# Nanobody variants against an inorganic triphosphatase

The target is an inorganic triphosphatase from Enterobacterales.

Target sequence: MRQLEIELKLSVRPEAIKRIREKIICFRYTHFSLHKLSNIYFETVDHQLRRWDMGLRIRGCDGRYEMTIKTAGKVIGGLHQRPEYNVEINKLELNLLAFSREIWLKNTNIARLQSQLTTLFYTDFSREKWIVTYQGSEIKIVLYQGSIYAGARKKPIMEIELELKKGTLIELLEFVNIEGLRLANKSKAERGYSLVQHSDYDYIDTIYFLPHCNWHTMPIEQGLN

Starting nanobody (VHH): QVQLQESGGGLVQAGGSLRLSCAASGRSFNLYSMGWFRQAPGKEREFVAAIDGGGGDTYDADSVKGRFAISRDNAKNTVYLQMNSLKPEDTAVYYCAAGLVLRPGGPNYEGYYWGQGTQVTVSS

Here is the predicted structure of the unmutated complex.
């Protein structure tokens, strides 16, 4: 029987970064290389992708790029399922023809659609990982630092995720008891869409399927309008 | 797949004006943010101005704010840099750039397309 996997997502005040690092080094840990990730989200001026319930982004990591499109979902047994299509690309360029023709509605003029696309918002952040042994428990820690940009507007990304790989929830909660951390309930994509719209777009759109547990359910991610 | 050609550089006296142009070849010009960078001898290339593809938001380096204006003509696939009140310290090679995201203080982007550059010399 597999153990229940538990993950916490927390926002981090700037001054807490030092506290997190200082706590990690007090225990046995493995440090992984810091990676830079970027995500560029696209839409037409008249919101054509949103009308089709589709989303489009390019993700970059370590000089590798991947285009992603999420398509209209289906409801099967009460679950909302949205297909996700990924294409690895060699250069930071948008090319909708690289996706399978089947994802598009019949008679879609793909070239015209691509000519109408513009960048909607983007995220750029570092991701740094540790595995820490704390009082017999094994905790995976991921620190995200960067920004969300929408036109002239900018918001920080300062978030930490902790996953209990082995051990007890008590030890996880004791470890995460660090001044300057707060629970987070919005995805980076959701925050980007809110920033674009100048609105309190309080749309909780992400369903997280945590392996082996349902301890945290978030709304379906509407990372793409 | 984007090729950029700058023009409009030259010699001008301090206090004068110049207008740089950058013609872009290729499709989807509207998708790209366009920008100008400059490099003086012995210095690193520095950001001057940028304009977003979709919304037309502009960004200026503090050293040129109020003096330089970036604009674009999407029908002609061309971006312009109007340079007014020129100073000798504006002397540099000016490069046109294109990218999906291009702005000051933003992430470093390896995917920029660059022009060959055009010399601007401001005499005192």
């Amino acid at each position: 029987m597999r153990q229940l996997e538990i993950e916490l997502k927390l926002s981090v005040r700037p001054e807490a970064i030092k506290r997190i690092r200082e706590k990690i080094i007090c225990f046995r840990y493995t440090h992984f290389s810091l990676h830079k990730l970027s995500n560029i989200y696209f839409e037409t001026v008249d919101h054509q992708l949103r009308r089709w319930d589709m989303g489009l982004r390019i993700r970059g990591c370590d000089g590798r790029y991947e285009m992603t499109i999420k398509t209209a979902g289906k409801v099967i047994g009460g679950l909302h399922q949205r297909p996700e299509y990924n294409v690895e690309i060699n250069k930071l360029e948008l090319n909708l023809l690289a996706f399978s023709r089947e994802i598009w509605l019949k008679n879609t003029n793909i070239a015209r659609l691509q000519s109408q696309l513009t960048t909607l918002f983007y995220t750029d952040f570092s991701r740094e990982k540790w595995i820490v042994t704390y009082q017999g428990s094994e905790i995976k820690i991921v620190l995200y630092q960067g920004s969300i940009y929408a036109g002239a507007r900018k918001k920080p990304i300062m978030e930490i995720e902790l996953e209990l790989k082995k051990g007890t929830l008590i030890e996880l909660l004791e470890f995460v008891n660090i001044e300057g951390l707060r629970l987070a309930n919005k995805s980076k994509a959701e925050r980007g869409y809110s920033l674009v719209q100048h609105s309190d777009y309080d749309y909780i759109d992400t369903i997280y399927f945590l392996p082996h547990c349902n301890w945290h359910t978030m709304p379906i991610e509407q990372g793409l309008n | 797949q984007v090729q950029l050609q700058e023009s409009g550089g030259g010699l001008v006296q301090a206090g004068g004006s110049l207008r740089l142009s950058c013609a872009a070849s290729g499709r989807s010009f509207n998708l790209y943010s366009m920008g100008w960078f400059r490099q003086a001898p012995g210095k690193e290339r520095e950001f001057v101005a940028a304009i977003d593809g979709g919304g037309g938001d502009t960004y200026d380096a503090d050293s040129v704010k109020g003096r330089f204006a970036i604009s674009r003509d999407n029908a002609k696939n061309t971006v312009y840099l109007q340079m007014n009140s020129l100073k000798p310290e504006d002397t540099a090679v000016y490069y046109c750039a294109a990218g999906l995201v291009l702005r000051p203080g933003g992430p470093n982007y390896e995917g920029y397309y660059w022009g060959q550059g055009t010399q601007v010399t401001v005499s005192s």

The site on the target includes nonpolar and aromatic strand residues (Ile40, Phe42, Tyr65, Tyr122 and Tyr149), a stretch running from helix into strand between Gln114 and Thr119, and loop segments at Leu92 to Leu94 and Gly151 to Ala152. Numbering is sequential along each chain and follows no antibody scheme. Every structure and outcome here is computed, and none is measured.

## CDR2 and CDR3 near the target's loops

G55S+G111N replaces two binder glycines, in CDR2 and CDR3 respectively, neither in stable contact with the target. The variant is a keeper, predicted to bind better than the start, and it becomes the baseline.

Asn111 hydrogen-bonds to target Tyr65 and rests against Leu92, while Ser55 only grazes target Gly151. Binder Asp57 and Tyr59 also settle against target Ala152, with Tyr59 adding a hydrogen bond to its backbone. An amide suits a tyrosine hydroxyl, so Asn111 offers a plausible explanation, but the gain belongs to the pair.

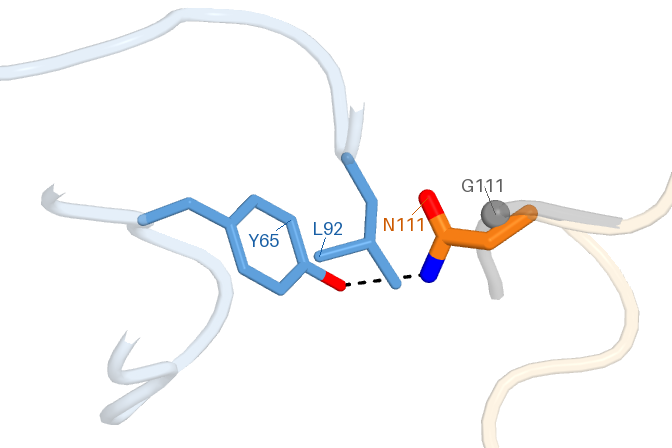
G111N beside target Tyr65 and Leu92, with the old side chain in gray, the new one in orange and target residues in blue. Each close-up shows one of several predicted models, with close polar atoms joined by dashes; some don't hold up in repeat predictions, and the text doesn't count them.

N30S+S55P alters Asn30 in CDR1, which brushes target Thr118, and Ser55 beside target Gly151. Incorporating the pair is predicted to reduce affinity, so the baseline stands.

Ser30 just reaches target Ser115, and Pro55 has no lasting contact. Such faint contacts explain little, though proline may restrict the CDR2 backbone unfavorably.

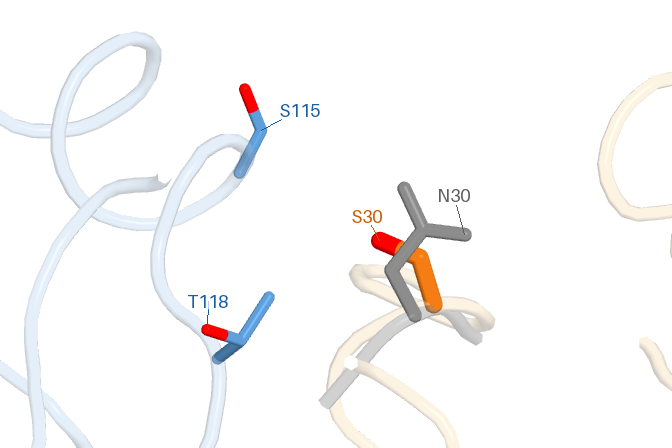
N30S with target Ser115 and Thr118.

## Around target Ile40 and Leu92

V101L+N108V changes two CDR3 residues: Val101, which lies against target Ile40 and Tyr122, and Asn108, which has no regular partner. Modelled engagement of the target wanes sharply.

Leu101 keeps both neighbors, and Val108 stays out of contact, so the contacts do not account for the loss. Leucine may fit less well than the compact valine, or Val108 may disturb the loop's shape.

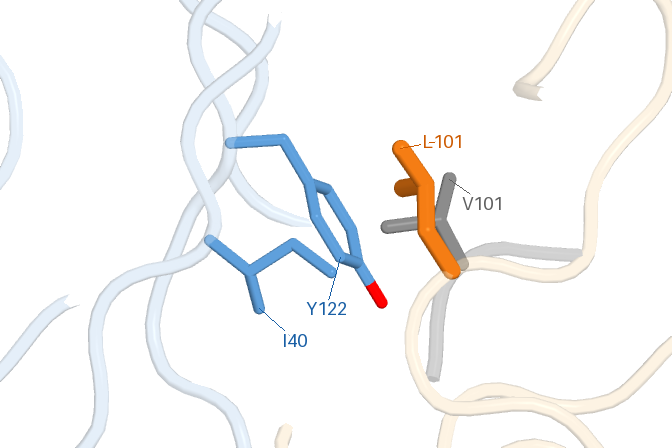
V101L with target Ile40 and Tyr122.

L100F+N111Y puts two aromatic rings into CDR3. Leu100 nestles against target Ile40, Phe42 and Leu92, and Asn111 meets target Tyr65 and Leu92. With these changes, the complex is predicted to form far less readily.

The variant cannot be placed reliably on the target, so its contacts are unknown. Both original residues touch Leu92, and enlarging them together may crowd that region.

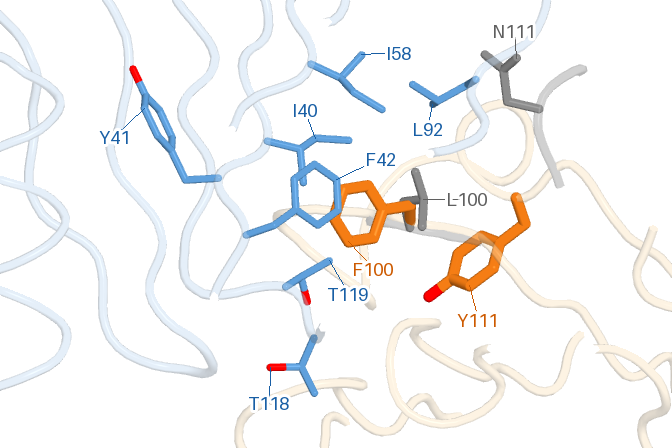
L100F+N111Y laid onto the baseline pose, with target residues including Ile40, Phe42 and Leu92.

N30Y+N111L replaces binder Asn30, at the edge of target Thr118, and binder Asn111, the hydrogen-bond partner of target Tyr65. The computed binding outlook is strongly negative.

Again no trustworthy binding arrangement emerges. Leucine is close to asparagine in size but cannot make its side-chain hydrogen bond. That may matter, although the bulky Tyr30 could also be responsible.

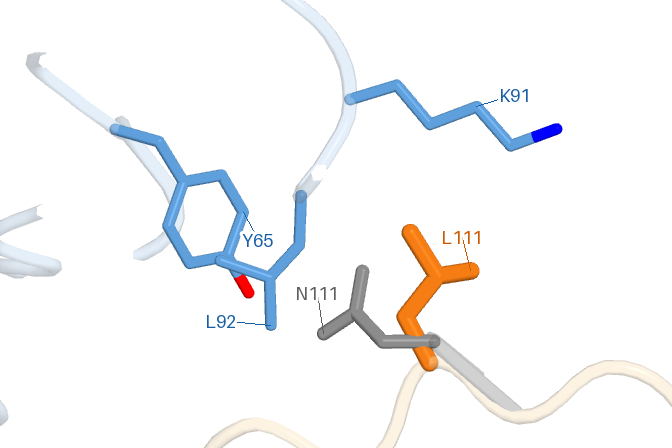
N111L superimposed on the baseline pose, near target Tyr65, Lys91 and Leu92.

## Around target Thr118 and Gly151

L31F+S55A enlarges CDR1 Leu31, which sits against target Phe42, Leu94 and Thr118, and removes the Ser55 hydroxyl near target Gly151. This variant is one to drop, as it is predicted to bind much worse.

Phe31 retains only Thr118, and Ala55 makes no stable contact. Binder Asp57 loses its packing against target Gly151 and Ala152, and binder Tyr59 its hydrogen bond to Ala152. A new salt bridge from binder Arg27 to target Glu93 does not compensate. The flat ring may be unable to sit where leucine does.

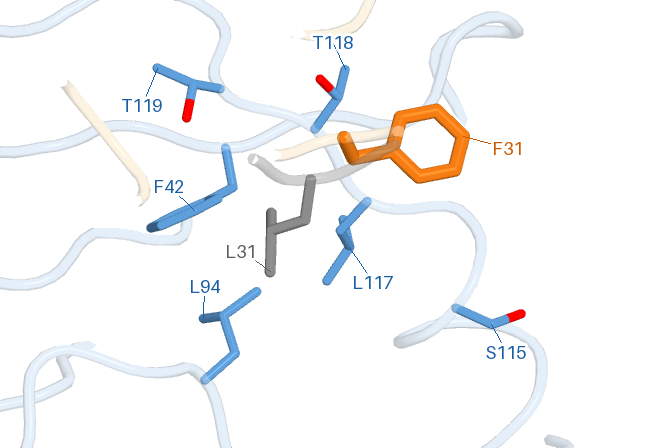
L31F with target residues including Phe42, Leu94 and Thr118.

G54R+Y59R introduces two arginines into CDR2. Gly54 skims target Thr118 and Thr119, while Tyr59 leans on target Ala152 and hydrogen-bonds to the backbone there and at Gly151. Incorporating both is expected to lower affinity.

Arg54 packs against target Thr118, but Arg59 only grazes Gly151. Binder Arg103 gains a salt bridge with target Asp124 and leaves Tyr149. A likely cost is the loss of tyrosine's hold on the target loop, which the flexible arginine does not reproduce.

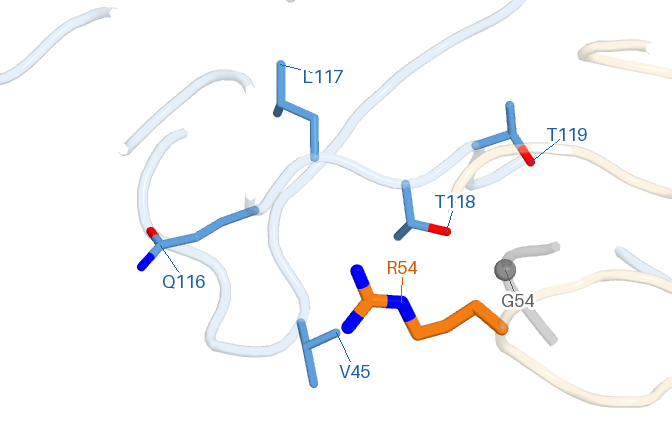
G54R with target Val45 and Gln116 through Thr119.

G54N+R103I changes the same glycine near target Thr118, along with CDR3 Arg103, which lies along target Tyr122 and Tyr149 and hydrogen-bonds to Tyr122. Predicted engagement weakens.

Ile103 still touches both rings but lacks the hydrogen bond. Asn54 meets target Thr118, and binder Asn30, Asp52 and Leu100 pick up contacts, yet these additions fall short. Arginine may suit these tyrosines because it combines a long packing surface with a polar tip.

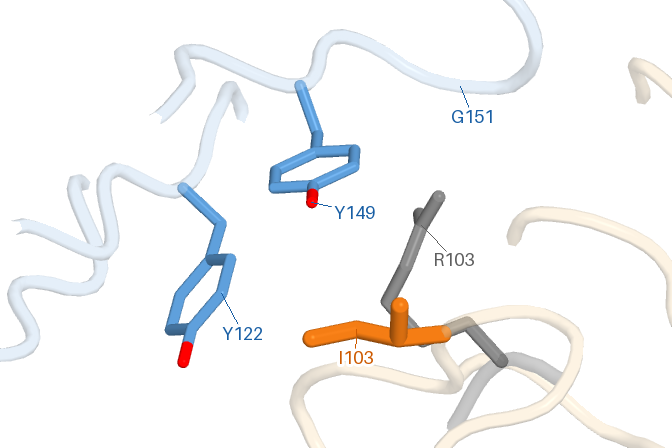
R103I with target Tyr122, Tyr149 and Gly151.

L31T+R103F replaces Leu31, the partner of target Phe42, Leu94 and Thr118, and Arg103, the partner of target Tyr122 and Tyr149. Upon these changes, the modelled complex forms less readily.

Thr31 keeps Phe42 and hydrogen-bonds to the backbone of target Leu117, but gives up Leu94 and Thr118. Phe103, like isoleucine, touches both tyrosines without a hydrogen bond. Reduced nonpolar packing at position 31 and the missing polar tip at 103 could each contribute.

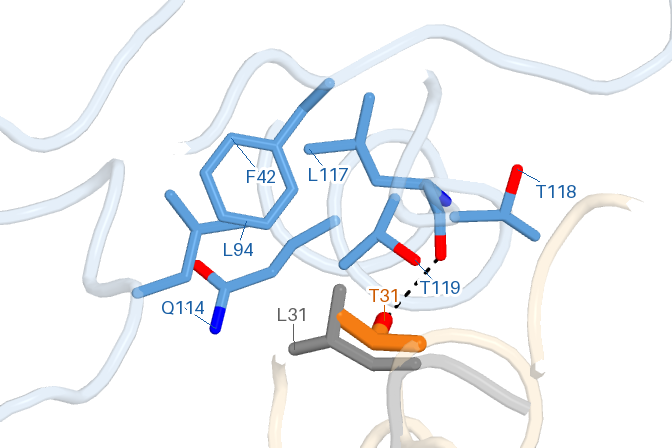
L31T with target residues including Phe42, Leu94 and Leu117.

N30I+L31F changes adjacent CDR1 residues: Asn30, in light contact with target Thr118, and Leu31, against target Phe42, Leu94 and Thr118. The predicted binding outlook is negative.

Ile30 finds no steady partner. Phe31 lies against target Val45, Gln116 and Thr118, and its backbone hydrogen-bonds to Thr118. Binder Arg27 again pairs with target Glu93, and binder Tyr59 again loses its bond to target Ala152. Both Phe31 variants give up Phe42 and Leu94 at this position, which suggests that leucine's shape matters as well as its hydrophobicity.

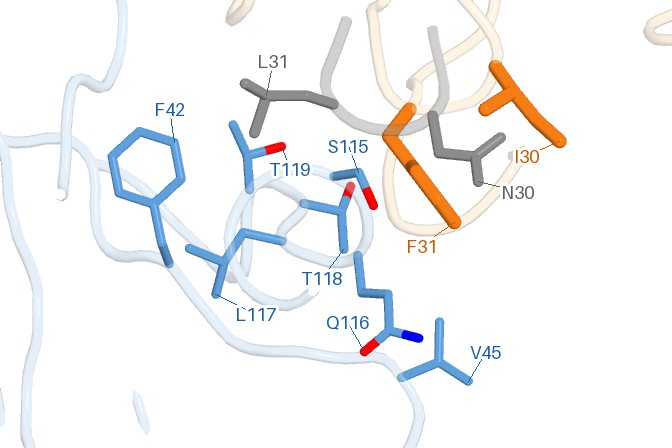
N30I+L31F with target residues including Phe42, Val45, Gln116 and Thr118.

## CDR3 along the target's strands

G106Y+P107K changes two neighboring CDR3 residues, neither of which holds a steady target contact in the baseline. The variant is predicted to bind better and is kept, so the baseline now carries G55S+G106Y+P107K+G111N.

Tyr106 packs against target Tyr122, which binder Val101 and Arg103 also touch, while Lys107 has no regular partner. Added aromatic packing is a reasonable explanation. Replacing a glycine and a proline also alters the loop's flexibility, however, and the two changes are not tested separately.

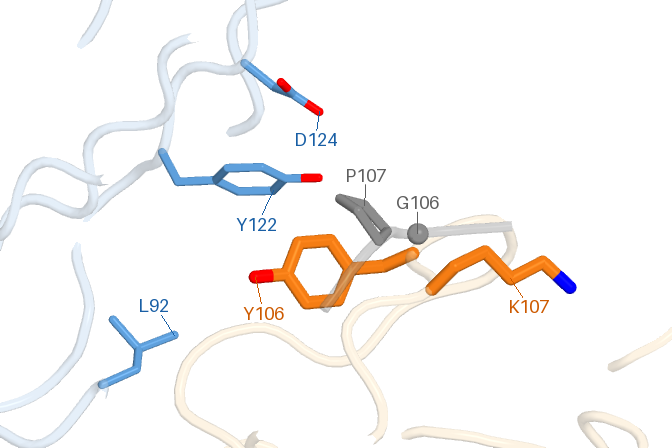
G106Y+P107K with target Leu92, Tyr122 and Asp124.

S28T+L100I alters CDR1 Ser28, which brushes target Gln114 and Ser115, and CDR3 Leu100, now against target Ile40, Phe42, Leu92 and Thr119. Incorporating these changes reduces predicted affinity relative to the new baseline.

Thr28 rests on target Ser115, and Ile100 trades target Thr119 for Glu93 while keeping its other partners. Binder Leu31 loses target Leu117, and binder Tyr106 loses target Tyr122. Both new side chains branch close to the backbone, which may shift the loops enough to loosen packing elsewhere.

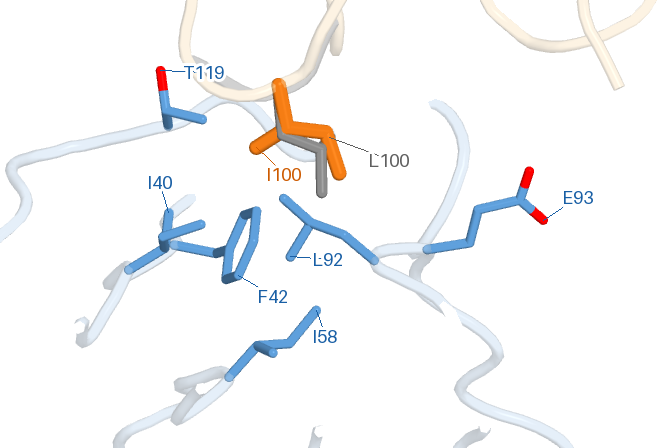
L100I with target residues including Ile40, Phe42, Leu92, Glu93 and Thr119.

## Around target Ala152

G53F+D57W places large aromatics in CDR2. Gly53 has no stable contact, whereas Asp57 sits against target Gly151 and Ala152 and hydrogen-bonds to the Ala152 backbone. Computed engagement falls steeply.

Phe53 gains no partner, and Trp57 keeps only Gly151. Binder Tyr59 shifts its packing to Gly151 and loses its hold on Ala152, while binder Asn30 gains a bond to the backbone of target Ser115. The added bulk probably disrupts the fit that lets CDR2 bond to the target loop.

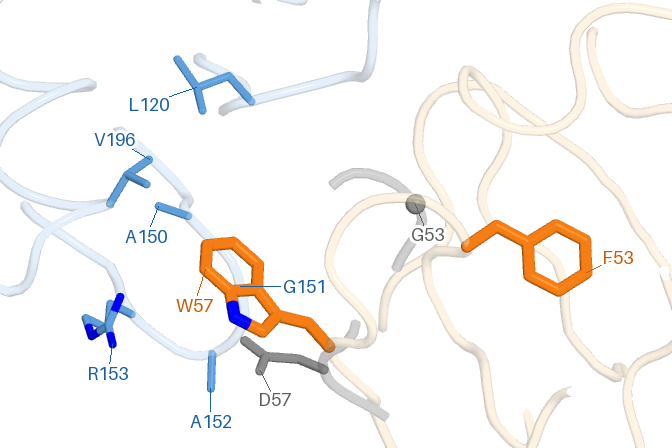
G53F+D57W with target residues including Ala150, Gly151, Ala152 and Arg153.

D57E+N108R lengthens the binder's acidic side chain at target Gly151 and Ala152 and replaces Asn108, which now lightly touches target Tyr65 and Leu92. With this pair, the complex is expected to form less readily.

Glu57 preserves aspartate's contacts, and Arg108 only skims target Ser38 and Asp124. The contacts give no clear reason for the decline.

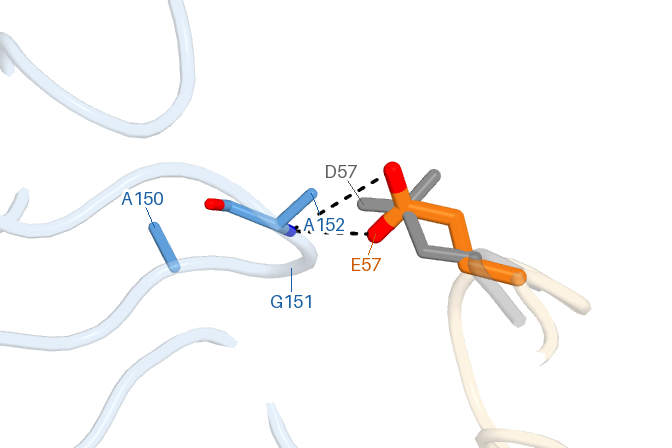
D57E with target Ala150, Gly151 and Ala152.

## The whole interface

The best design is G55S+G106Y+P107K+G111N. It is predicted to bind far better than the start, with moderate confidence in the modelled interface.

Final sequence: QVQLQESGGGLVQAGGSLRLSCAASGRSFNLYSMGWFRQAPGKEREFVAAIDGGSGDTYDADSVKGRFAISRDNAKNTVYLQMNSLKPEDTAVYYCAAGLVLRPGYKNYENYYWGQGTQVTVSS

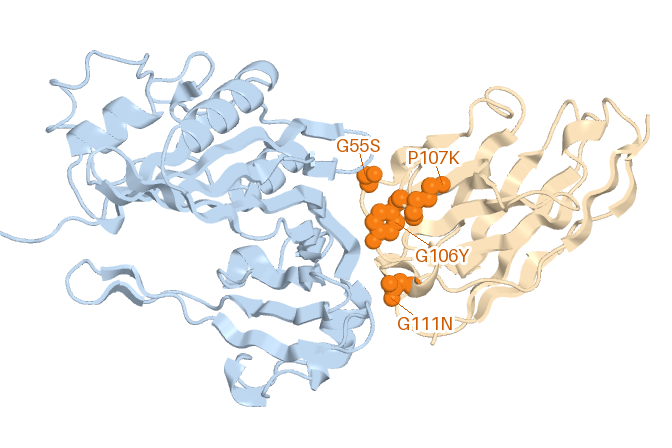
The final complex, with the target in pale blue, the binder in pale orange and side chains that differ from the start as orange spheres.

The predictions favor a binder with closely fitted aliphatic side chains: Leu31 against target Phe42 and Leu94, Leu100 against target Ile40, Phe42 and Leu92, and Val101 against target Ile40 and Tyr122. At Tyr122 they also favor the binder's long, polar-tipped Arg103 and aromatic Tyr106, the latter introduced with Lys107.

Around this packing, the favored side chains form hydrogen bonds. Binder Asp57 and Tyr59 hold the target backbone at Gly151 and Ala152, and Asn111, introduced with Ser55, meets target Tyr65. Binder Tyr113, never varied, bonds to target Glu93.

The predictions disfavor variants with phenylalanine at binder position 31 or 100, with reshaped aliphatic side chains at 100 or 101, or with replacements for the hydrogen-bonding residues at 57, 59, 103 and 111. Because all changes come in pairs, these single-position preferences are inferences. Both improvements add contacts from CDR3 glycine positions while leaving the established contact residues in place.